The target is the YlbF family regulator from Agrilactobacillus fermenti.

Target sequence: MADKQLDQQLAALPADIRQALTAVTEAIAAVPTIQTYQQIEAQVKHNRPLQKQQQQLERAQKEIVAYQRIQKNKAALAAKTKADHLEKAIETDPLTIAYRQSLYEANELLEYMTHYFQAQLDKILADKDQ

Starting nanobody (VHH), numbered sequentially along the chain: QVQLVESGGGLVQAGGSLRLSCAASGFTFGVNVMYWYRQAPGKEREWVAAIFVGYGTTRYADSVKGRFTISRDNAKNTVYLQMNSLKPEDTAVYYCNVQVLPSLESAEEYWGQGTQVTVSA

The two are predicted to dock like this:
């Protein structure tokens, strides 16, 4: 659904604009900062120890709600303690930290490029008023 | 084609130190997490330490925190485990482990053959 809408919008652009957009996106994908982010994201996606901790956290969160609903407050507190421990373990995992740092660096690059494109557009529009 | 080779194990008295090495081949260090695990006789394999080799971020099991240090030398494709203040309870076969991504869509896990660490009272 969304891919078809994007494809229709891209197809409506002049061919030279489509080729320029493709060249820019290919150049961005080749930047080492972006490649590092993509590889770390793939590591997170496939990391079995981290996936297991995330599944255990989800189960513990469901247990909190289930025990609260039947008013077993000691069991709900035990489930919350387990969930808090798992959240901390996930947040301090070296791969989670690497993911956040690589995302920050990728976003810094993209923000710089967005500002650059905006400045170039402003120049083009100012020149056309003359 | 990926291989992990542990070395540096041996017999040591309690309170002593050992340094384990895990030499990797068949891939270049980059965006990997390298793990040390250990398995004592009659026990399940347990996690000991981890390092993200790119940024050098580390984490330790509570039982070894403050005594063990994991480090890496990316130029040598090698991870180390410095083990200080060793206890008889640290006696185990120590294994290194890594996940390698042949592509962004797949992952393969590798283990070394292990190195024996024995700590006498």
């Amino acid at each position: 659904m969304a891919d078809k809408q994007l494809d229709q919008q891209l197809a409506a652009l002049p061919a030279d604009i489509r080729q320029a957009l493709t060249a820019v996106t290919e150049a961005i994908a080749a930047v080492p900062t972006i490649q590092t982010y993509q590889q770390i994201e793939a590591q997170v996606k496939h990391n079995r120890p981290l996936q297991k901790q995330q599944q255990q956290l989800e189960r513990a969160q469901k247990e909190i709600v289930a025990y609260q609903r039947i008013q077993k407050n000691k069991a709900a507190l035990a489930a919350k303690t387990k969930a808090d421990h798992l959240e901390k373990a996930i947040e301090t995992d070296p791969l989670t930290i690497a993911y956040r740092q690589s995302l920050y660096e990728a976003n810094e690059l993209l923000e710089y490029m967005t500002h650059y494109f905006q400045a170039q557009l402003d120049k083009i529009l100012a020149d056309k008023d003359q | 084609q990926v291989q992990l080779v542990e070395s540096g194990g041996g017999l040591v008295q309690a309170g002593g130190s050992l340094r384990l090495s895990c030499a990797a081949s068949g891939f270049t260090f980059g965006v990997n997490v390298m793990y040390w695990y250990r398995q004592a006789p009659g026990k399940e394999r347990e996690w000991v330490a981890a390092i993200f080799v790119g940024y050098g971020t580390t984490r330790y099991a509570d039982s070894v925190k403050g005594r063990f240090t994991i480090s890496r030398d990316n130029a040598k494709n090698t991870v180390y485990l410095q083990m200080n203040s060793l206890k008889p309870e640290d006696t185990a076969v120590y294994y290194c482990n890594v996940q390698v991504l042949p592509s962004l869509e797949s992952a393969e896990e590798y283990w070394g053959q292990g190195t024996q660490v024995t700590v006498s009272a």

All structures and binding outcomes described here are computed predictions, and none has been measured in a laboratory.

## Variant 1: E105D

The substitution E105D, in the binder's CDR3, ranks about level with the starting design, which remains the baseline. Binder E105 hydrogen-bonds to target H46 through its backbone, whereas the shorter aspartate only grazes that histidine. Since the ranking holds, this bond probably contributes little on its own.

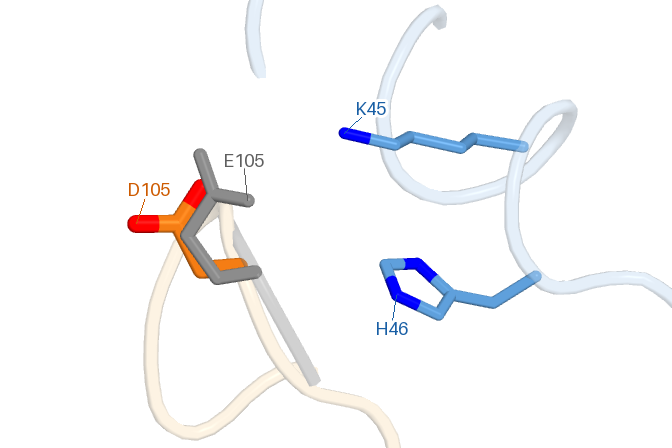
Binder substitution E105D, with the old side chain in gray, the new one in orange, and target K45 and H46 in blue. Dashes in these pictures mark polar contacts in a single prediction; the text counts only contacts that most of the models share.

## Variant 2: L101F

L101F, also in CDR3, is predicted to weaken binding severely. The leucine rests against A42 and Q43 on a target helix, and with phenylalanine the model cannot place the binder reliably. A rigid aromatic ring may be too bulky for this spot, though there is no dependable structure to confirm it.

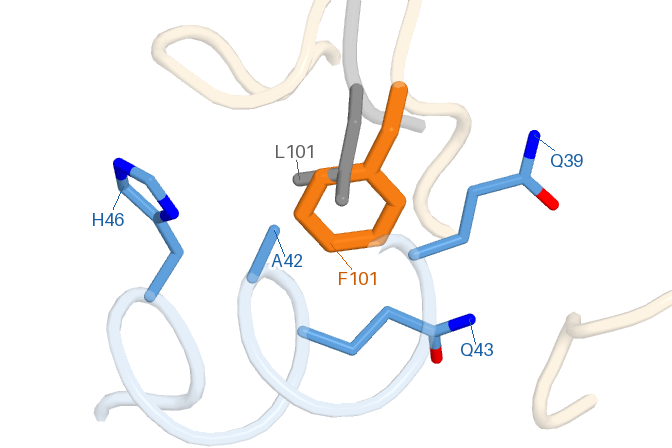
Binder L101F beside target Q39, A42, Q43 and H46.

## Variant 3: A107L

With A107L in CDR3, the design ranks far lower than the baseline. Alanine's methyl group lies against target H46, while the leucine variant has no trustworthy bound arrangement. One possibility is that the branched side chain disturbs how the loop settles beside the histidine.

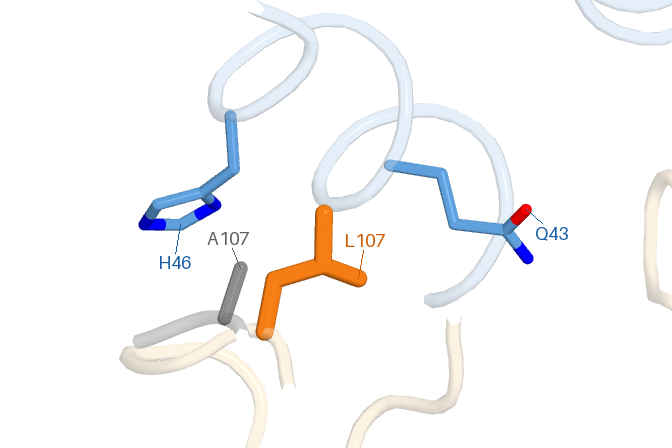
Binder A107L with target Q43 and H46.

## Variant 4: Y55Q

The CDR2 substitution Y55Q ranks worse. Tyrosine covers target A98 and Q101 and hydrogen-bonds to the target's E105, but glutamine retains only the A98 contact. Nearby, binder F52 loses touch with target P94 and L95. The broad ring seems to supply packing that a flexible amide cannot, and it may steady the neighboring part of CDR2.

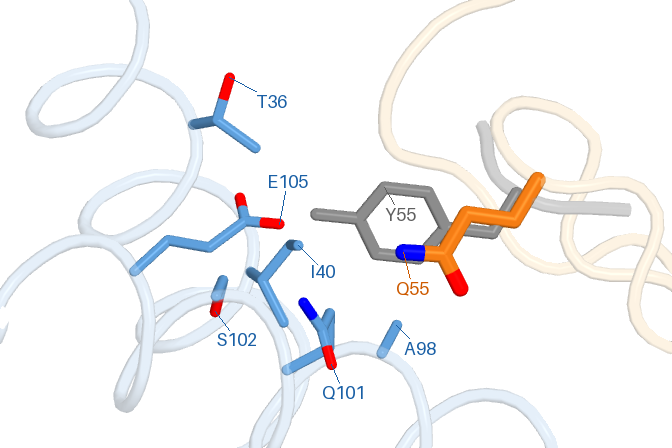
Binder Y55Q among target residues including A98, Q101 and E105.

## Variant 5: S106P

S106P in CDR3 makes the design much less likely to bind, by the model. The serine only brushes target H46, yet the proline variant yields no reliable complex. With so little direct contact to lose, the likelier cause is loop shape, because proline restricts the backbone and removes its amide hydrogen.

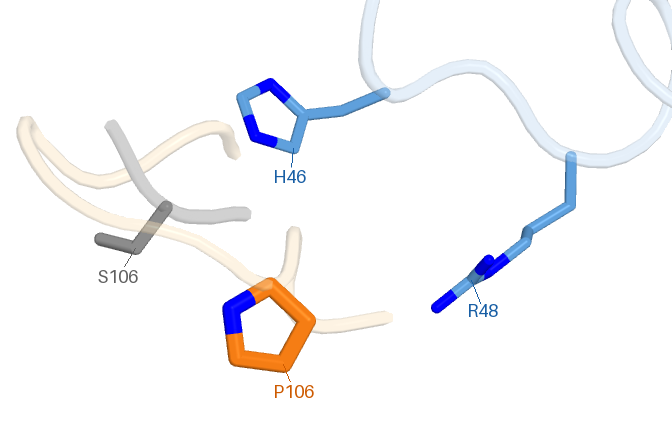
Binder S106P, laid onto the earlier design's pose, with target H46 and R48.

## Variant 6: S106T

At the same position, S106T leaves the ranking essentially unchanged and is not kept. Threonine, like serine, makes only glancing contact with target H46. It preserves a hydroxyl and an ordinary backbone, which supports the idea that proline's penalty comes from its effect on the loop.

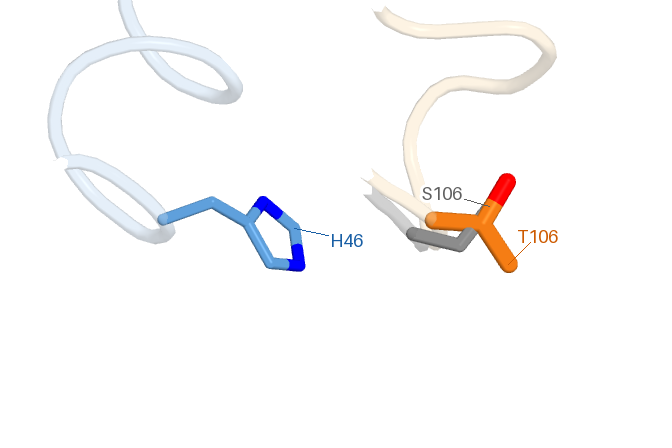
Binder S106T next to target H46.

## Variant 7: V31R and R59S

Together, V31R in CDR1 and R59S in CDR2 are predicted to weaken binding. R31 keeps valine's contact with target Q39 and its backbone hydrogen bond to Q43, but trades hydrophobic I40 for Q35. S59 still touches target P94 while giving up arginine's hydrogen bonds to T92 and the A89 backbone.

Elsewhere, binder A50 gains contact with target P94, binder F52 leaves target L95, and binder Q99 loses part of its hydrogen bonding to target Q43. Both substitutions remove plausible anchors, so neither can take the blame alone.

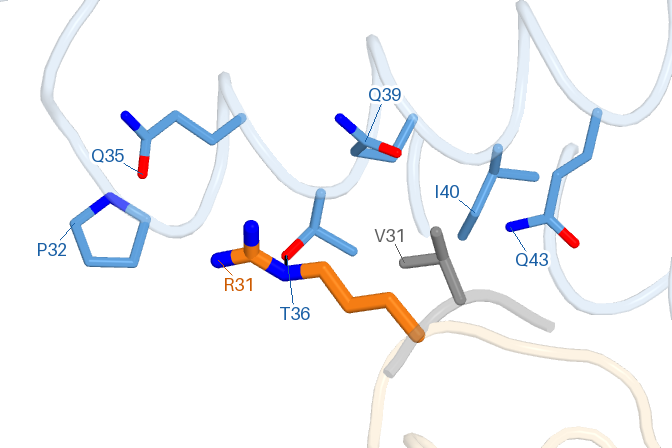
Binder V31R with target residues including Q35, Q39, I40 and Q43.

## Variant 8: V33M

V33M in CDR1 ranks better and becomes the baseline. Valine reaches only target L95, whereas the longer, flexible methionine lies across both P94 and L95. Binder Q99 loses some hydrogen bonding to target Q43 and its contact with H46, so fuller coverage of this nonpolar patch appears to outweigh those losses.

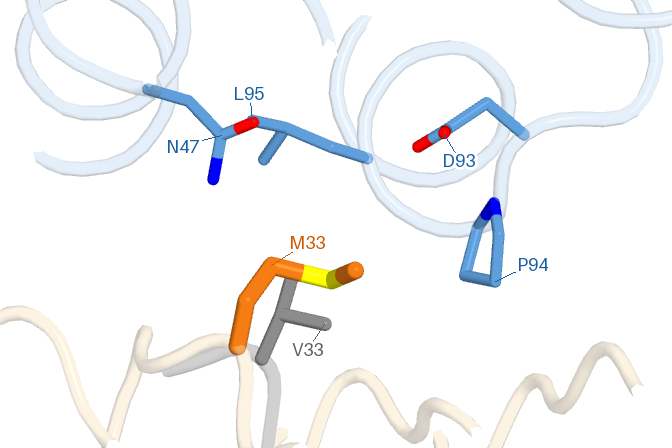
Binder V33M near target N47, D93, P94 and L95.

## Variant 9: F52Y

Adding F52Y in CDR2 gives a design predicted to bind more weakly than the new baseline. Phenylalanine sits among target I40, P94, L95 and A98, all nonpolar. Tyrosine loses L95, while binder V31 stops packing against target Q39 and I40, and binder R59 against target T92. The added hydroxyl probably suits this greasy site poorly and nudges the neighboring loops.

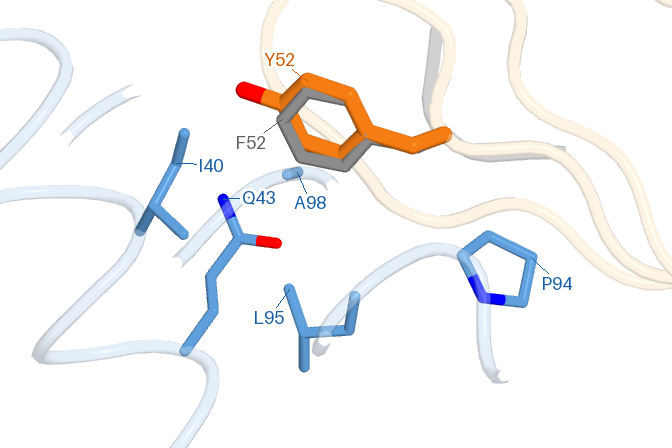
Binder F52Y amid target I40, Q43, P94, L95 and A98.

## Variant 10: V31S

V31S in CDR1 makes no appreciable difference to the ranking, so valine stays. Serine gives up target I40 but adds a hydrogen bond to Q39 and preserves the backbone bond to Q43. Binder R59 also loses its hold on target T92. The new polar contact may offset these losses, suggesting that position 31 need not be hydrophobic.

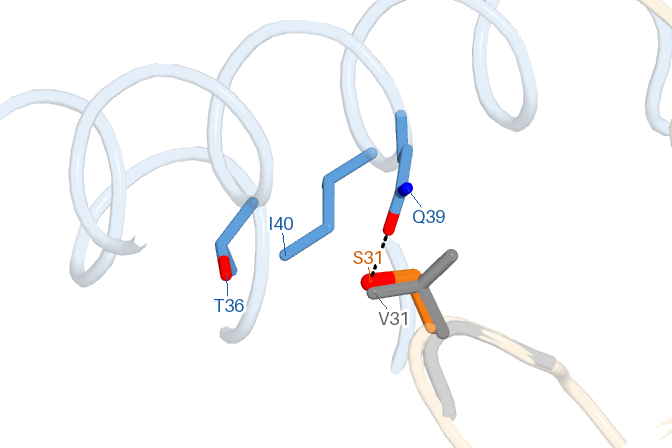
Binder V31S beside target T36, Q39 and I40.

## Variant 11: F52W and L104F

The pairing of F52W in CDR2 with L104F in CDR3 ranks lower. Tryptophan keeps all of phenylalanine's partners and adds target Q43. F104 stays against target Q39 and A42, loses Q38, and gains a backbone hydrogen bond to H46.

Binder N32, Y55 and R59 also gain hydrogen bonds, while binder V31 and A107 lose their packing with target I40 and H46, respectively. These contacts do not readily explain the drop. Either larger ring could strain the fit, but their effects cannot be separated.

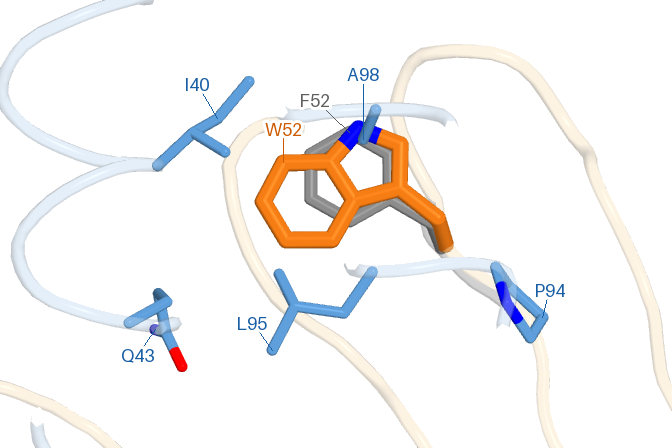
Binder F52W with target I40, Q43, P94, L95 and A98.

## Variant 12: T57I

T57I in CDR2 is predicted to strengthen binding, and it joins V33M in the baseline. Threonine contacts target P94 and I97, and isoleucine extends that coverage to A98. Both side chains branch close to the backbone, but isoleucine is all hydrocarbon, a plausible advantage on this nonpolar helix face.

Hydrogen bonds also return between binder Y55 and target E105, and between binder R59 and the target A89 backbone, although R59 packs less against T92.

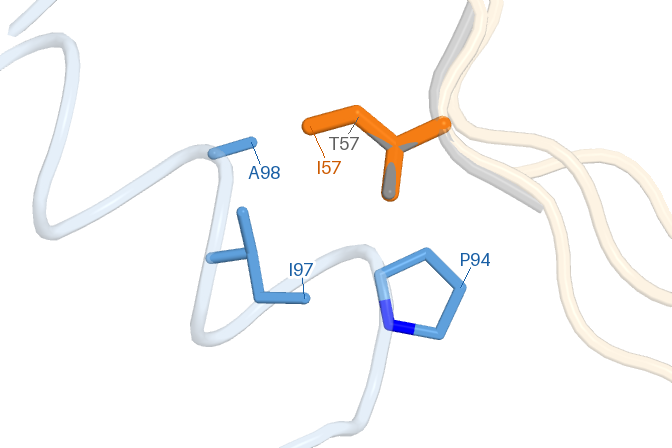
Binder T57I alongside target P94, I97 and A98.

## Variant 13: R59K and P102Q

Combining R59K in CDR2 with P102Q in CDR3 ranks higher, and both are carried forward. Lysine preserves arginine's hydrogen bonds to target T92 and the A89 backbone, stays against P94, and shifts its other packing from A89 to T92.

Binder position 102 has no lasting target contact as either proline or glutamine, but its neighbor L101 now reaches target Q39. The gain could come from a better-fitting lysine, a more relaxed CDR3, or both.

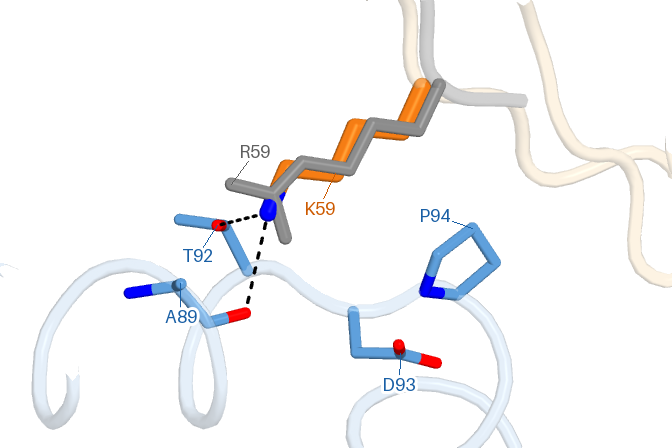
Binder R59K near target A89, T92, D93 and P94.

## Variant 14: Y55L and A107H

With Y55L in CDR2 and A107H in CDR3, the design is less likely to bind, by the model. In this baseline Y55 spans target I40, A98 and Q101, whereas leucine reaches only A98. H107 packs against target H46 and hydrogen-bonds to its backbone, where alanine by now makes little contact. Binder Q99 loses its backbone bond to target Q43.

The reduced coverage at position 55 echoes Y55Q and makes loss of the ring a reasonable suspect, though A107H may contribute too.

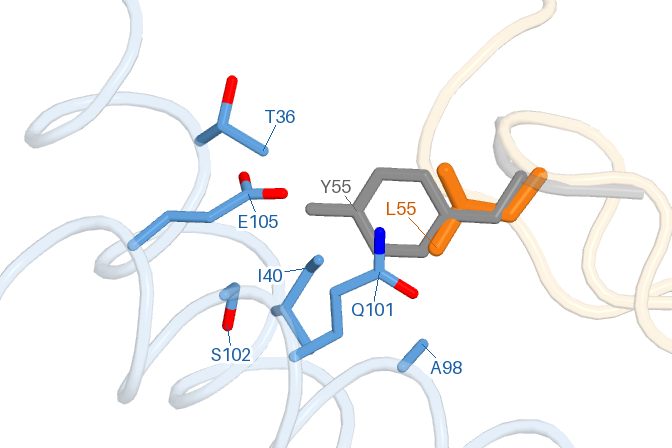
Binder Y55L among target residues including I40, A98, Q101 and E105.

## Variant 15: Y35R and E109D

Y35R in CDR1 plus E109D in CDR3 ranks worse than the baseline. Tyrosine hydrogen-bonds to target N47 and leans on P49, while arginine scarcely meets N47. Binder E109 forms a salt bridge with target R48 that disappears with aspartate, presumably because it is a methylene shorter.

Binder Q99 also loses hydrogen bonds to target Q43 and R48, and binder Y55 leaves target I40. Either substitution could account for the result.

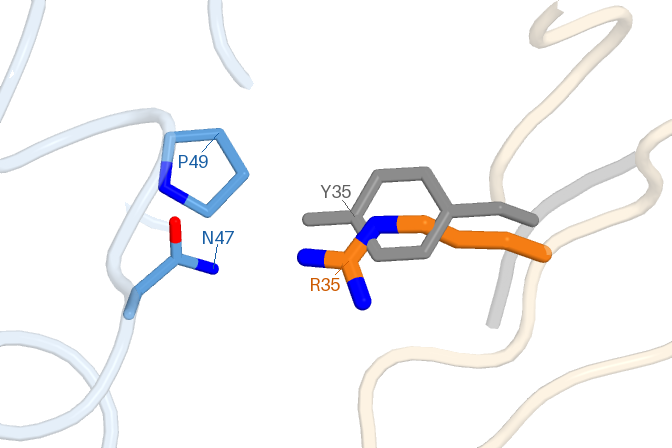
Binder Y35R beside target N47 and P49.

## Variant 16: A50L

The A50L variant, altered in CDR2, is predicted to bind more weakly. Leucine makes real contact with target P94, which alanine only skims. However, binder F52 loses its own contact with P94, and binder K59 no longer packs against target T92. The extra bulk seems to displace neighbors that already fit well.

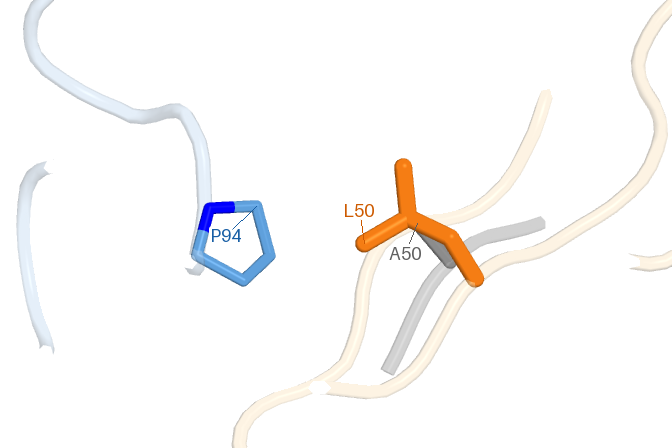
Binder A50L next to target P94.

## Variant 17: Y35I

Y35I in CDR1 ranks lower. Isoleucine has no sustained contact with the target, so tyrosine's bond to N47 and packing against P49 both vanish. Binder Q99 exchanges its bond to the target R48 backbone for contacts with Q43 and H46, and binder Y55 loses target I40. This single substitution suggests that tyrosine's combination of reach, ring and hydroxyl matters here, consistent with the variant containing Y35R.

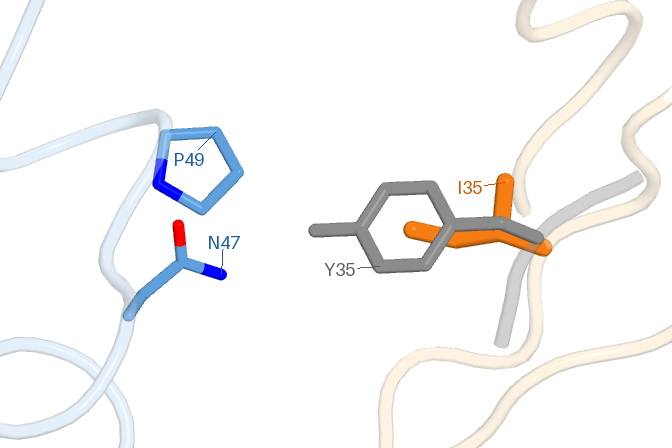
Binder Y35I with target N47 and P49.

## The final design

The best design overall is variant 13, which carries V33M, T57I, R59K and P102Q. It ranks far better than the starting nanobody, and its interface is predicted with confidence.

Final sequence: QVQLVESGGGLVQAGGSLRLSCAASGFTFGVNMMYWYRQAPGKEREWVAAIFVGYGITKYADSVKGRFTISRDNAKNTVYLQMNSLKPEDTAVYYCNVQVLQSLESAEEYWGQGTQVTVSA

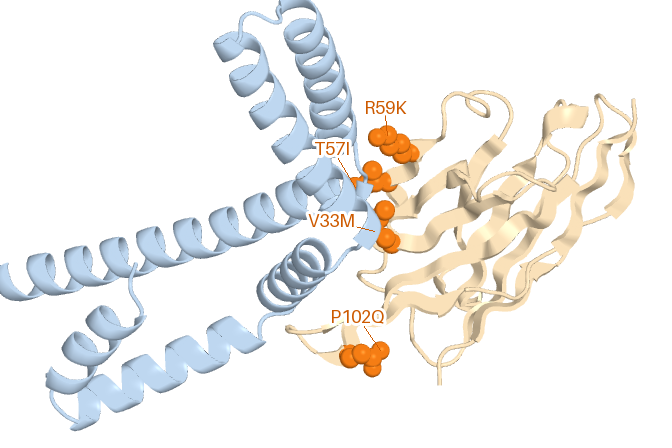
The whole final complex, with the target in pale blue, the binder in pale orange, and side chains that differ from the start as orange spheres.

## What this target wants from a binder

The predictions favor close hydrophobic coverage of target I40, P94, L95, I97 and A98. On the binder, that means a flexible methionine at 33, phenylalanine at 52 and a branched, nonpolar isoleucine at 57. Tyrosine at 55 extends the coverage to target Q101, and its ring packing is more consistent than its hydrogen bond. A small residue at 50 appears to leave these neighbors room.

Around that patch, the predictions favor polar side chains with enough reach: binder K59 for target A89 and T92, binder Y35 for target N47, and probably binder E109 for target R48. In CDR3, the leucines at 101 and 104 lie along the target helix from Q38 to Q43, while binder Q99 supplies hydrogen bonds. Serine at 31, aspartate at 105 and threonine at 106 are tolerated without a predicted gain.

The substitutions most strongly disfavored are L101F, S106P and A107L, all in CDR3. The predictions also argue against replacing the binder's tyrosines at 35 and 55, adding a hydroxyl at 52, or crowding position 50, where a new contact comes at the expense of existing ones.